# Mutations in a nanobody designed against a Bacillota HPt domain-containing protein

Target, an HPt domain-containing protein from Bacillota: MKLNEFYVAVDGNYEDAMERLQNEMFVGKFLRMLPRDGSMMLLEKAMADGRTNDAFRAVHTLKGIALNLSLTKLAAACSPLTEALRGADTIPQQARELLIPVRQEYARIRAALEELDA

Starting nanobody (numbered sequentially, as is the target): EVQLVESGGGLVQPGGSLTLSCAASGFTISGNIMAWYRQAPGKKRELVAGIVDESNIYYMDSVKGRFTISRDNAKNSVYLQMNSLRAEDTAVYYCATLTLSGSGRGDGIYYLWGQGTLVTVSS

Predicted starting complex, target first:
């Protein structure tokens, strides 16, 4: 699929991404770098291991990436999880529930990236 | 400390040439998108040229065939060769580094901006 079709598929904001980066080649490059970013993997492992500070940093980084690429649904899912983990001593029960939409949106983006033209 | 420092700007006659340099320190430019932007008085900052890698290079239409962006990873530097300069090329030229996670001094994905170098094309 083309880049604008990708953004439709993931309910992102293509116009915002293009306005920010001013170049379709740049947007495409950064989207293809997303699978190599370790934030989602670190988030999953830190949540499973009870490492609250690492989980916070991972989701905070993932949120920043989502905002930079105008991946609106992923950013929106990351925001409440980021706040639930901010300054927490242990992983709150609600953070496990808030991880679900983060995981879902990330998986949706990864699936759509497999269909993105080179 | 991370920084980009542009140099090579100046006054040049129409049809002349300049080479702009951008030296990076505190980080390596390989693996990042490097770009040149320019801003003329009263206008928006616009992308002039960008380099993702040797096979993925962008030029704005009005500079194609006249400008060449390149990078030298050994010198940790990016360059803009400007030939056949026109009055419309007069602007402050900025070097920028773009990165996915962005944690420098820039605005999100614009990890870092240089302070700019002035190019004036006038008789």
């Amino acid at each position: 699929m083309k880049l604008n079709e990708f953004y439709v598929a993931v309910d992102g904001n293509y116009e915002d991404a293009m306005e920010r980066l001013q170049n379709e080649m740049f947007v495409g490059k950064f989207l293809r770098m997303l699978p190599r970013d370790g934030s989602m993997m670190l988030l999953e492992k830190a949540m499973a291991d009870g490492r609250t500070n690492d989980a916070f940093r991972a989701v905070h980084t993932l949120k920043g990436i989502a905002l930079n690429l105008s991946l609106t649904k992923l950013a929106a899912a990351c925001s409440p999880l980021t706040e639930a983990l901010r300054g927490a001593d242990t992983i709150p029960q609600q953070a496990r529930e808030l991880l679900i939409p983060v995981r879902q949106e990330y998986a949706r983006i990864r699936a759509a990236l497999e269909e993105l033209d080179a | 400390e991370v920084q980009l420092v542009e140099s090579g700007g100046g006054l040049v006659q129409p049809g002349g040439s300049l080479t702009l340099s951008c030296a990076a320190s505190g980080f390596t430019i390989s693996g990042n998108i490097m770009a040149w932007y320019r801003q003329a008085p009263g206008k928006k900052r616009e992308l002039v040229a960008g380099i993702v890698d040797e096979s993925n290079i962008y030029y704005m239409d009005s500079v194609k065939g006249r400008f060449t962006i390149s990078r030298d990873n050994a010198k940790n530097s990016v360059y803009l060769q400007m030939n056949s300069l026109r009055a419309e090329d007069t602007a402050v030229y900025y070097c920028a580094t773009l990165t996915l996670s962005g944690s420098g001094r820039g605005d999100g994905i614009y990890y870092l901006w240089g302070q700019g170098t002035l190019v004036t094309v006038s008789s």

All structures and binding effects described here were computed, and none was measured experimentally.

## V52W + I109V

In the starting binder, Val52 in CDR2 rested against target Phe26 and Lys29, and Ile109 in CDR3 against target Leu21, Phe30 and Asn68. The predicted consequence of V52W + I109V was impaired binding, so the parent sequence was retained. The candidate could not be placed reliably on the target. The bulky tryptophan may have crowded its site or the shorter valine may have loosened the packing, but the effects were not separated.

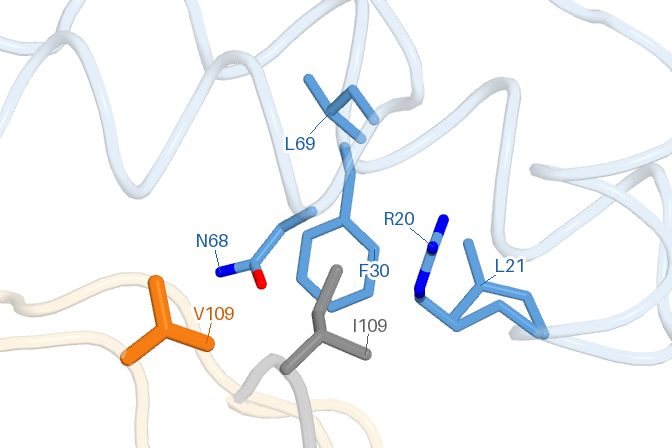
I109V overlaid on the parent pose near target Leu21, Phe30 and Asn68, with the old side chain gray, the new one orange and target residues blue. Throughout, dashed lines are the polar contacts of just the one model drawn; the discussion ignores those that don't recur across predictions.

## G102K

Binder Gly102 in CDR3 had no persistent contact with the target. With G102K installed, the nanobody was predicted to be a superior binder, and it became the parent sequence. The lysine only grazed target Thr61, too little contact to explain the gain.

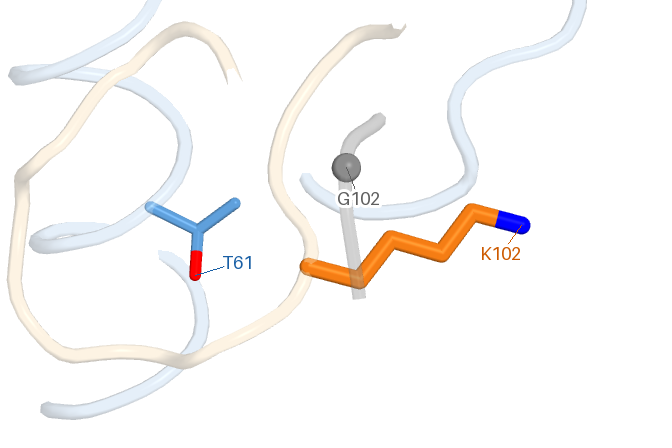
G102K near target Thr61, with the previous binder overlaid on the new pose.

## G104H + I109S

The backbone of binder Gly104 in CDR3 hydrogen-bonded to target His60 and Thr61, while binder Ile109 lay against target Leu21, Phe30 and Asn68. The G104H + I109S candidate was expected to bind far more weakly than the parent sequence and was discarded. No dependable binding geometry emerged. Serine probably gave up hydrophobic packing, and histidine may have strained the loop, although their shares of the loss were unknown.

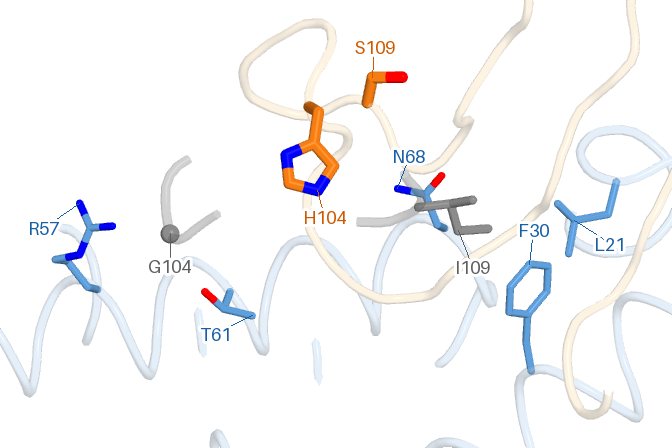
G104H + I109S overlaid on the parent pose, with target Leu21, Phe30, Arg57, Thr61 and Asn68.

## L98R

Binder Leu98, near the start of CDR3, contacted the rings of target Phe26 and Phe30. For L98R, the prediction was much poorer binding, and leucine was kept. The complex could not be modelled with confidence, plausibly because a long, charged side chain was hard to accommodate in this aromatic patch.

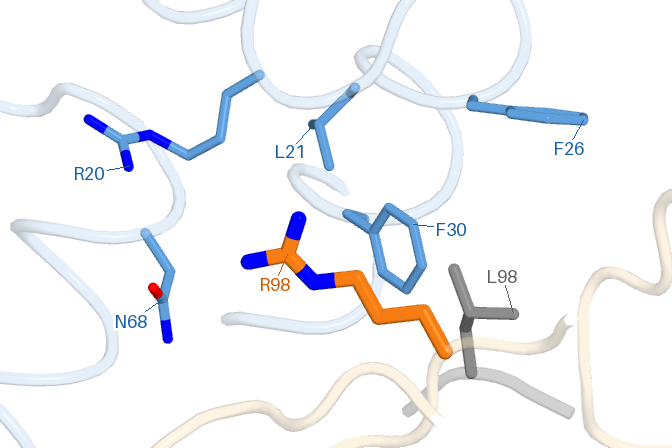
L98R with target Arg20, Leu21, Phe26, Phe30 and Asn68.

## I33V + S103G

Binder Ile33 in CDR1 sat against target Phe26, Lys29 and Phe30, and the backbone of binder Ser103 in CDR3 hydrogen-bonded to target Arg57. I33V + S103G left the nanobody a weaker predicted binder and was not adopted. Val33 kept all three partners, whereas Gly103 lost the hydrogen bond and merely brushed target Arg57 and Thr61. The missing bond, a more flexible loop or the smaller valine could each have contributed.

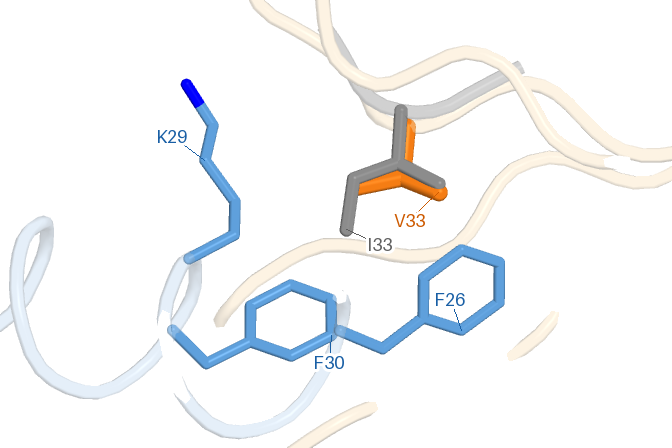
I33V with target Phe26, Lys29 and Phe30.

## G50F

Binder Gly50 in CDR2 made marginal contact with target Phe26. The computed verdict on G50F was a large loss, and glycine stayed. No reliable placement was found. Because binder Ile33, Leu47, Val52 and Leu98 already surrounded target Phe26, there was probably no room for another ring.

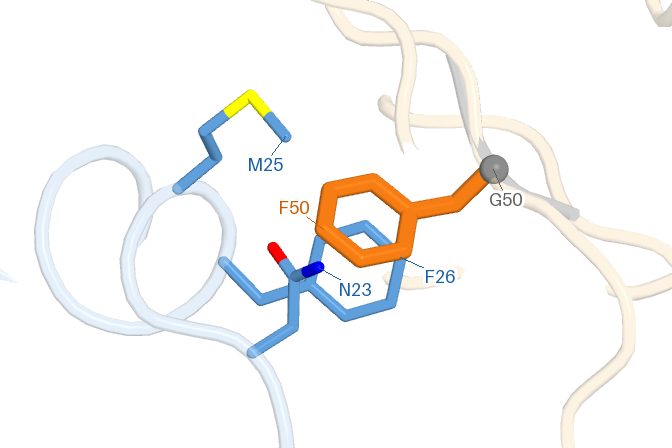
G50F overlaid on the parent pose, with target Asn23, Met25 and Phe26.

## G31E

Binder Gly31 in CDR1 lightly touched target Lys29. G31E produced a large enhancement in modelled binding and joined G102K in the parent sequence. The glutamate made only glancing contacts with target Lys29 and Met33, which did not account for the gain. Attraction to the positive charges of target Lys29 and Arg36 was a possible cause, although no salt bridge was seen in this candidate.

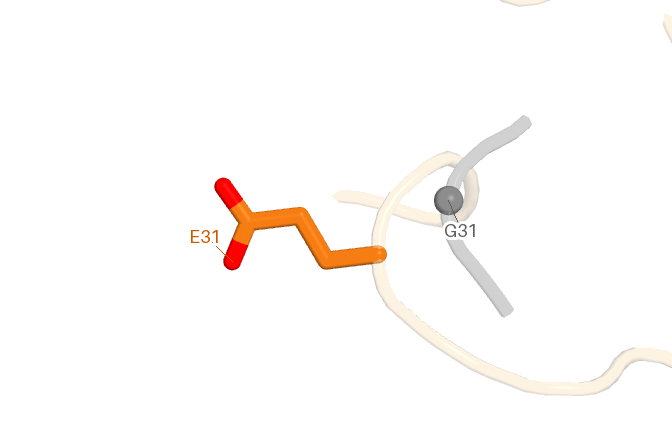
G31E, with no target residue near enough to be drawn.

## R105Y + D107N

In CDR3, binder Arg105 grazed target His60, and the backbone of binder Asp107 hydrogen-bonded to target Asn68. Carrying R105Y + D107N, the nanobody was predicted to be a far inferior binder, and neither mutation was kept. Asn107 preserved the backbone bond and Tyr105 formed one to target Thr61, but binder Gly104 lost its bond to target His60. Removing two charges may have disturbed the loop's shape, though neither mutation was tested alone.

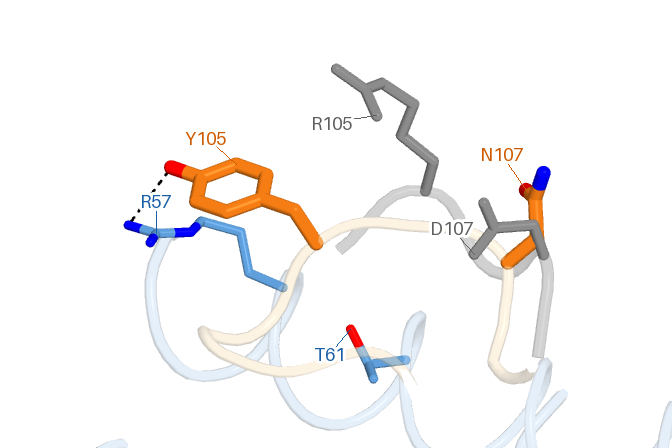
R105Y + D107N near target Arg57 and Thr61, with the previous binder overlaid on the new pose.

## N32L + L98D

Binder Asn32 in CDR1 just reached target Met33, while binder Leu98 lay on target Phe26 and Phe30. The N32L + L98D candidate showed much weaker computed binding than the parent sequence and was dropped. The nanobody shifted: Leu32 brushed target Lys29, and Asp98 formed a salt bridge with that lysine while contacting target Phe30 and Met33.

New hydrogen bonds reached target Leu21, Gln22 and Lys29, but binder Ile33 and Leu100 left target Phe30, and binder Tyr58 left target Asn23. The added polar contacts apparently did not compensate for the disrupted packing.

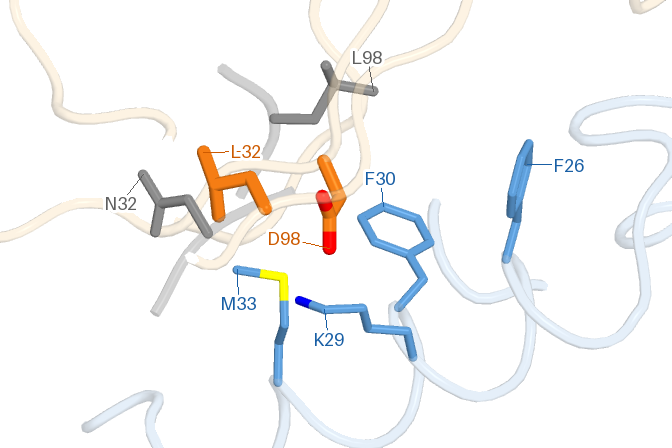
N32L + L98D with target Phe26, Lys29, Phe30 and Met33.

## L98I

L98I replaced binder Leu98, still against target Phe26 and Phe30, with its isomer. This candidate was predicted to bind far worse and was set aside. Ile98 contacted the same two rings, so the contacts did not explain the loss. Branching closer to the backbone may have impaired the fit.

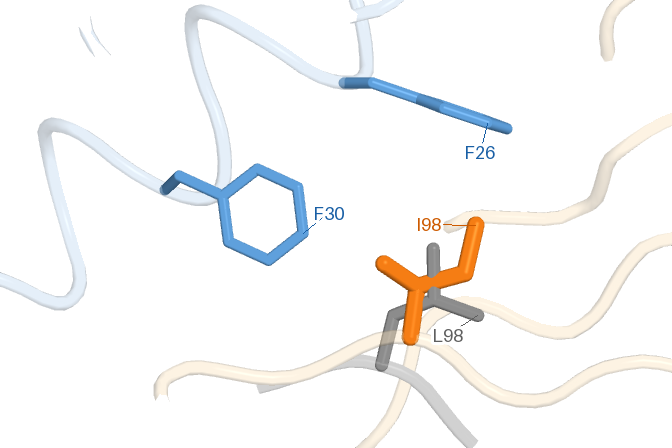
L98I with target Phe26 and Phe30.

## D107G

Binder Asp107 engaged target Asn68 through a backbone hydrogen bond. D107G left the nanobody a much weaker binder in the model, and aspartate was retained. Gly107 lost that bond and only skimmed target His60, Thr61, Gly64, Ile65 and Asn68. Binder Ile109 gained a backbone bond to target Asn68 and contact with target Leu69, but binder Gly104 lost its bond to target Thr61. The rearrangement suggested that aspartate had helped to organize the loop.

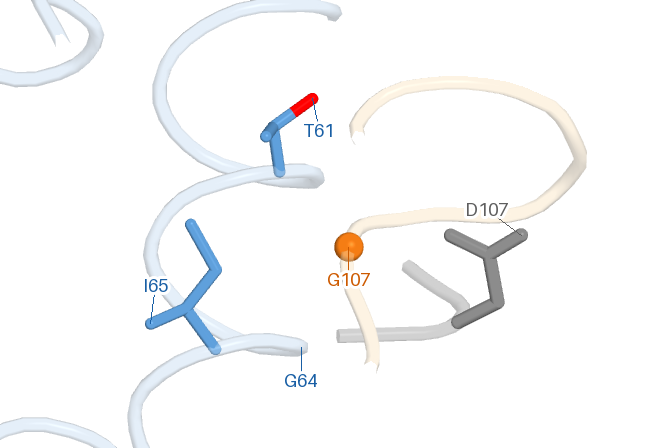
D107G with target Thr61, Gly64 and Ile65.

## N56W + T99L

Binder Asn56 in CDR2 rested on target Met25, and binder Thr99 in CDR3 lightly touched target Phe30 and Met33. Evaluation of N56W + T99L returned a large predicted loss, leaving the parent sequence unchanged. Trp56 stayed on target Met25, Leu99 had no stable contact, and the nanobody moved.

Binder Ala35, Tyr37 and Arg45 gained contacts, but binder Tyr58, Leu98 and Gly104 lost theirs with target Asn23, Phe26 and His60, respectively. Either larger side chain could have driven the displacement.

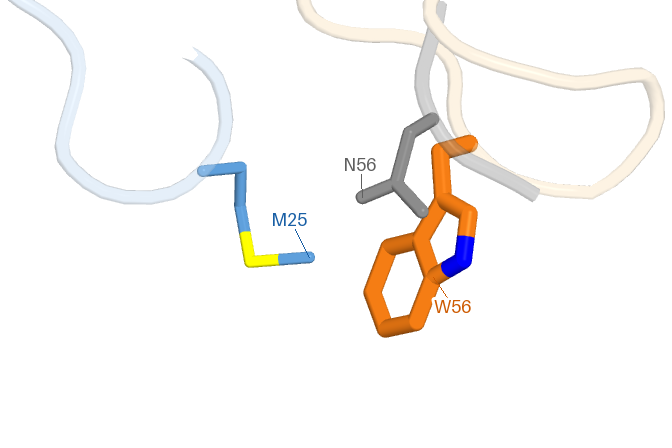
N56W with target Met25.

## G104Y

Binder Gly104 formed backbone hydrogen bonds to target His60 and Thr61. G104Y was followed by a severe impairment of predicted binding and was rejected. The tyrosine made no lasting contact with the target. The lost bonds probably depended on a close approach or backbone conformation that glycine allowed and a bulky residue did not.

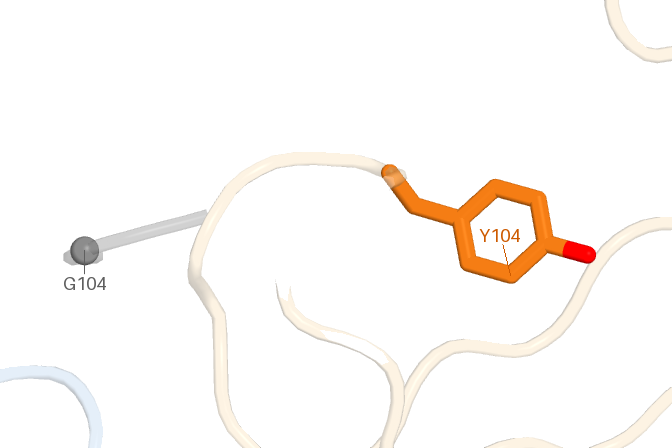
G104Y, with the previous binder overlaid on the new pose and no target residue near enough to be drawn.

## G106P + Y110K

In CDR3, binder Gly106 grazed target His60 and Gly64, and binder Tyr110 had no consistent target contact. With G106P + Y110K in place, the nanobody was predicted to be a far superior binder, and both mutations entered the parent sequence. Pro106 brushed target Arg20 and Asn68, while Lys110 likewise found no steady partner.

The pose shifted, and binder framework Tyr37 gained a hydrogen bond to target Gln22. Binder Leu100 exchanged target Met33 and Ile65 for Leu21 and Asn68, and binder Leu98 lost contact with target Phe30. Proline may have stiffened CDR3 in a favorable shape, but its effect could not be separated from that of the lysine.

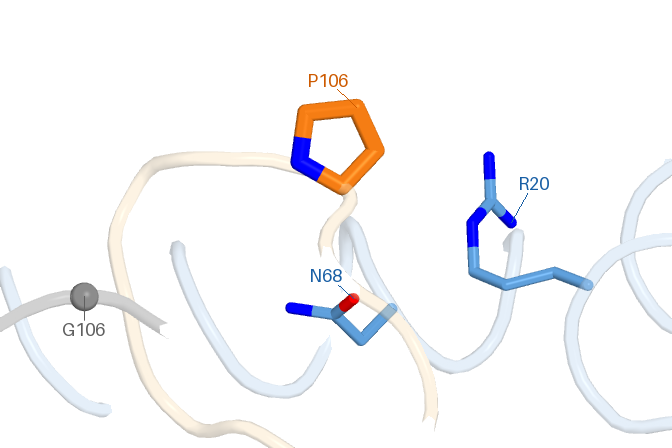
G106P near target Arg20 and Asn68, with the previous binder overlaid on the new pose.

## L98F

Binder Leu98 now rested on target Phe26 alone. The L98F candidate was expected to show far weaker binding than the parent sequence and was not carried forward. Phe98 reached both target Phe26 and Phe30, and binder Pro106 gained contact with target Leu67. However, binder Arg105 and Asp107 lost their backbone bonds to target Asn68, and binder Ile109 left target Gln22. The larger ring probably pushed the loop out of position.

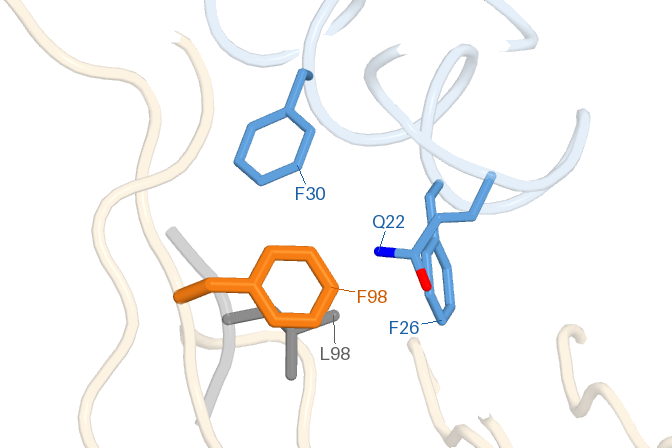
L98F with target Gln22, Phe26 and Phe30.

## Final design: G31E + G102K + G106P + Y110K

The best design had a confidently modelled interface and was predicted to bind far better than the starting nanobody.

Final sequence: EVQLVESGGGLVQPGGSLTLSCAASGFTISENIMAWYRQAPGKKRELVAGIVDESNIYYMDSVKGRFTISRDNAKNSVYLQMNSLRAEDTAVYYCATLTLSKSGRPDGIKYLWGQGTLVTVSS

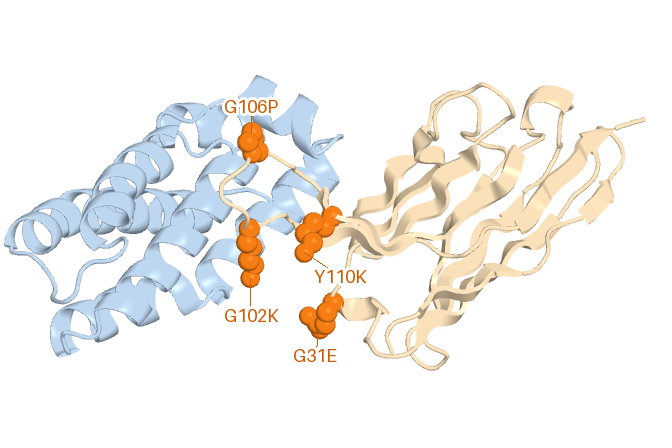
The final complex, with the target pale blue, the binder pale orange and the side chains of G31E + G102K + G106P + Y110K as orange spheres.

The predictions favored a closely fitted, aliphatic core around target Phe26 and Phe30. Binder Ile33, Leu47, Val52 and Leu98 surrounded the first ring, and Ile33, Leu100 and Ile109 covered the second. Beside them, binder Asn56 and Tyr58 rested on target Met25.

Polar contacts completed the favored interface. The backbones of binder Ser101, Arg105, Asp107 and Gly108 hydrogen-bonded to target Asn68, and binder Tyr37 and Tyr111 bonded to target Gln22. An acidic residue suited binder position 31 and a basic one suited position 102. In the final model, Glu31 formed a salt bridge with target Arg36, and Lys102 formed one with target Asp37 while lying along target Thr61 and Ile65.

The predictions supported keeping binder Pro106 with Lys110, and leucine at position 98, where arginine, aspartate (in a double mutant), isoleucine and phenylalanine all fared far worse. They disfavored bulky replacements for binder Gly50 or Gly104 and the removal of Asp107. Shortening binder Ile33 or Ile109 and placing tryptophan at position 52 or 56 were also disfavored, although that evidence came only from paired mutations.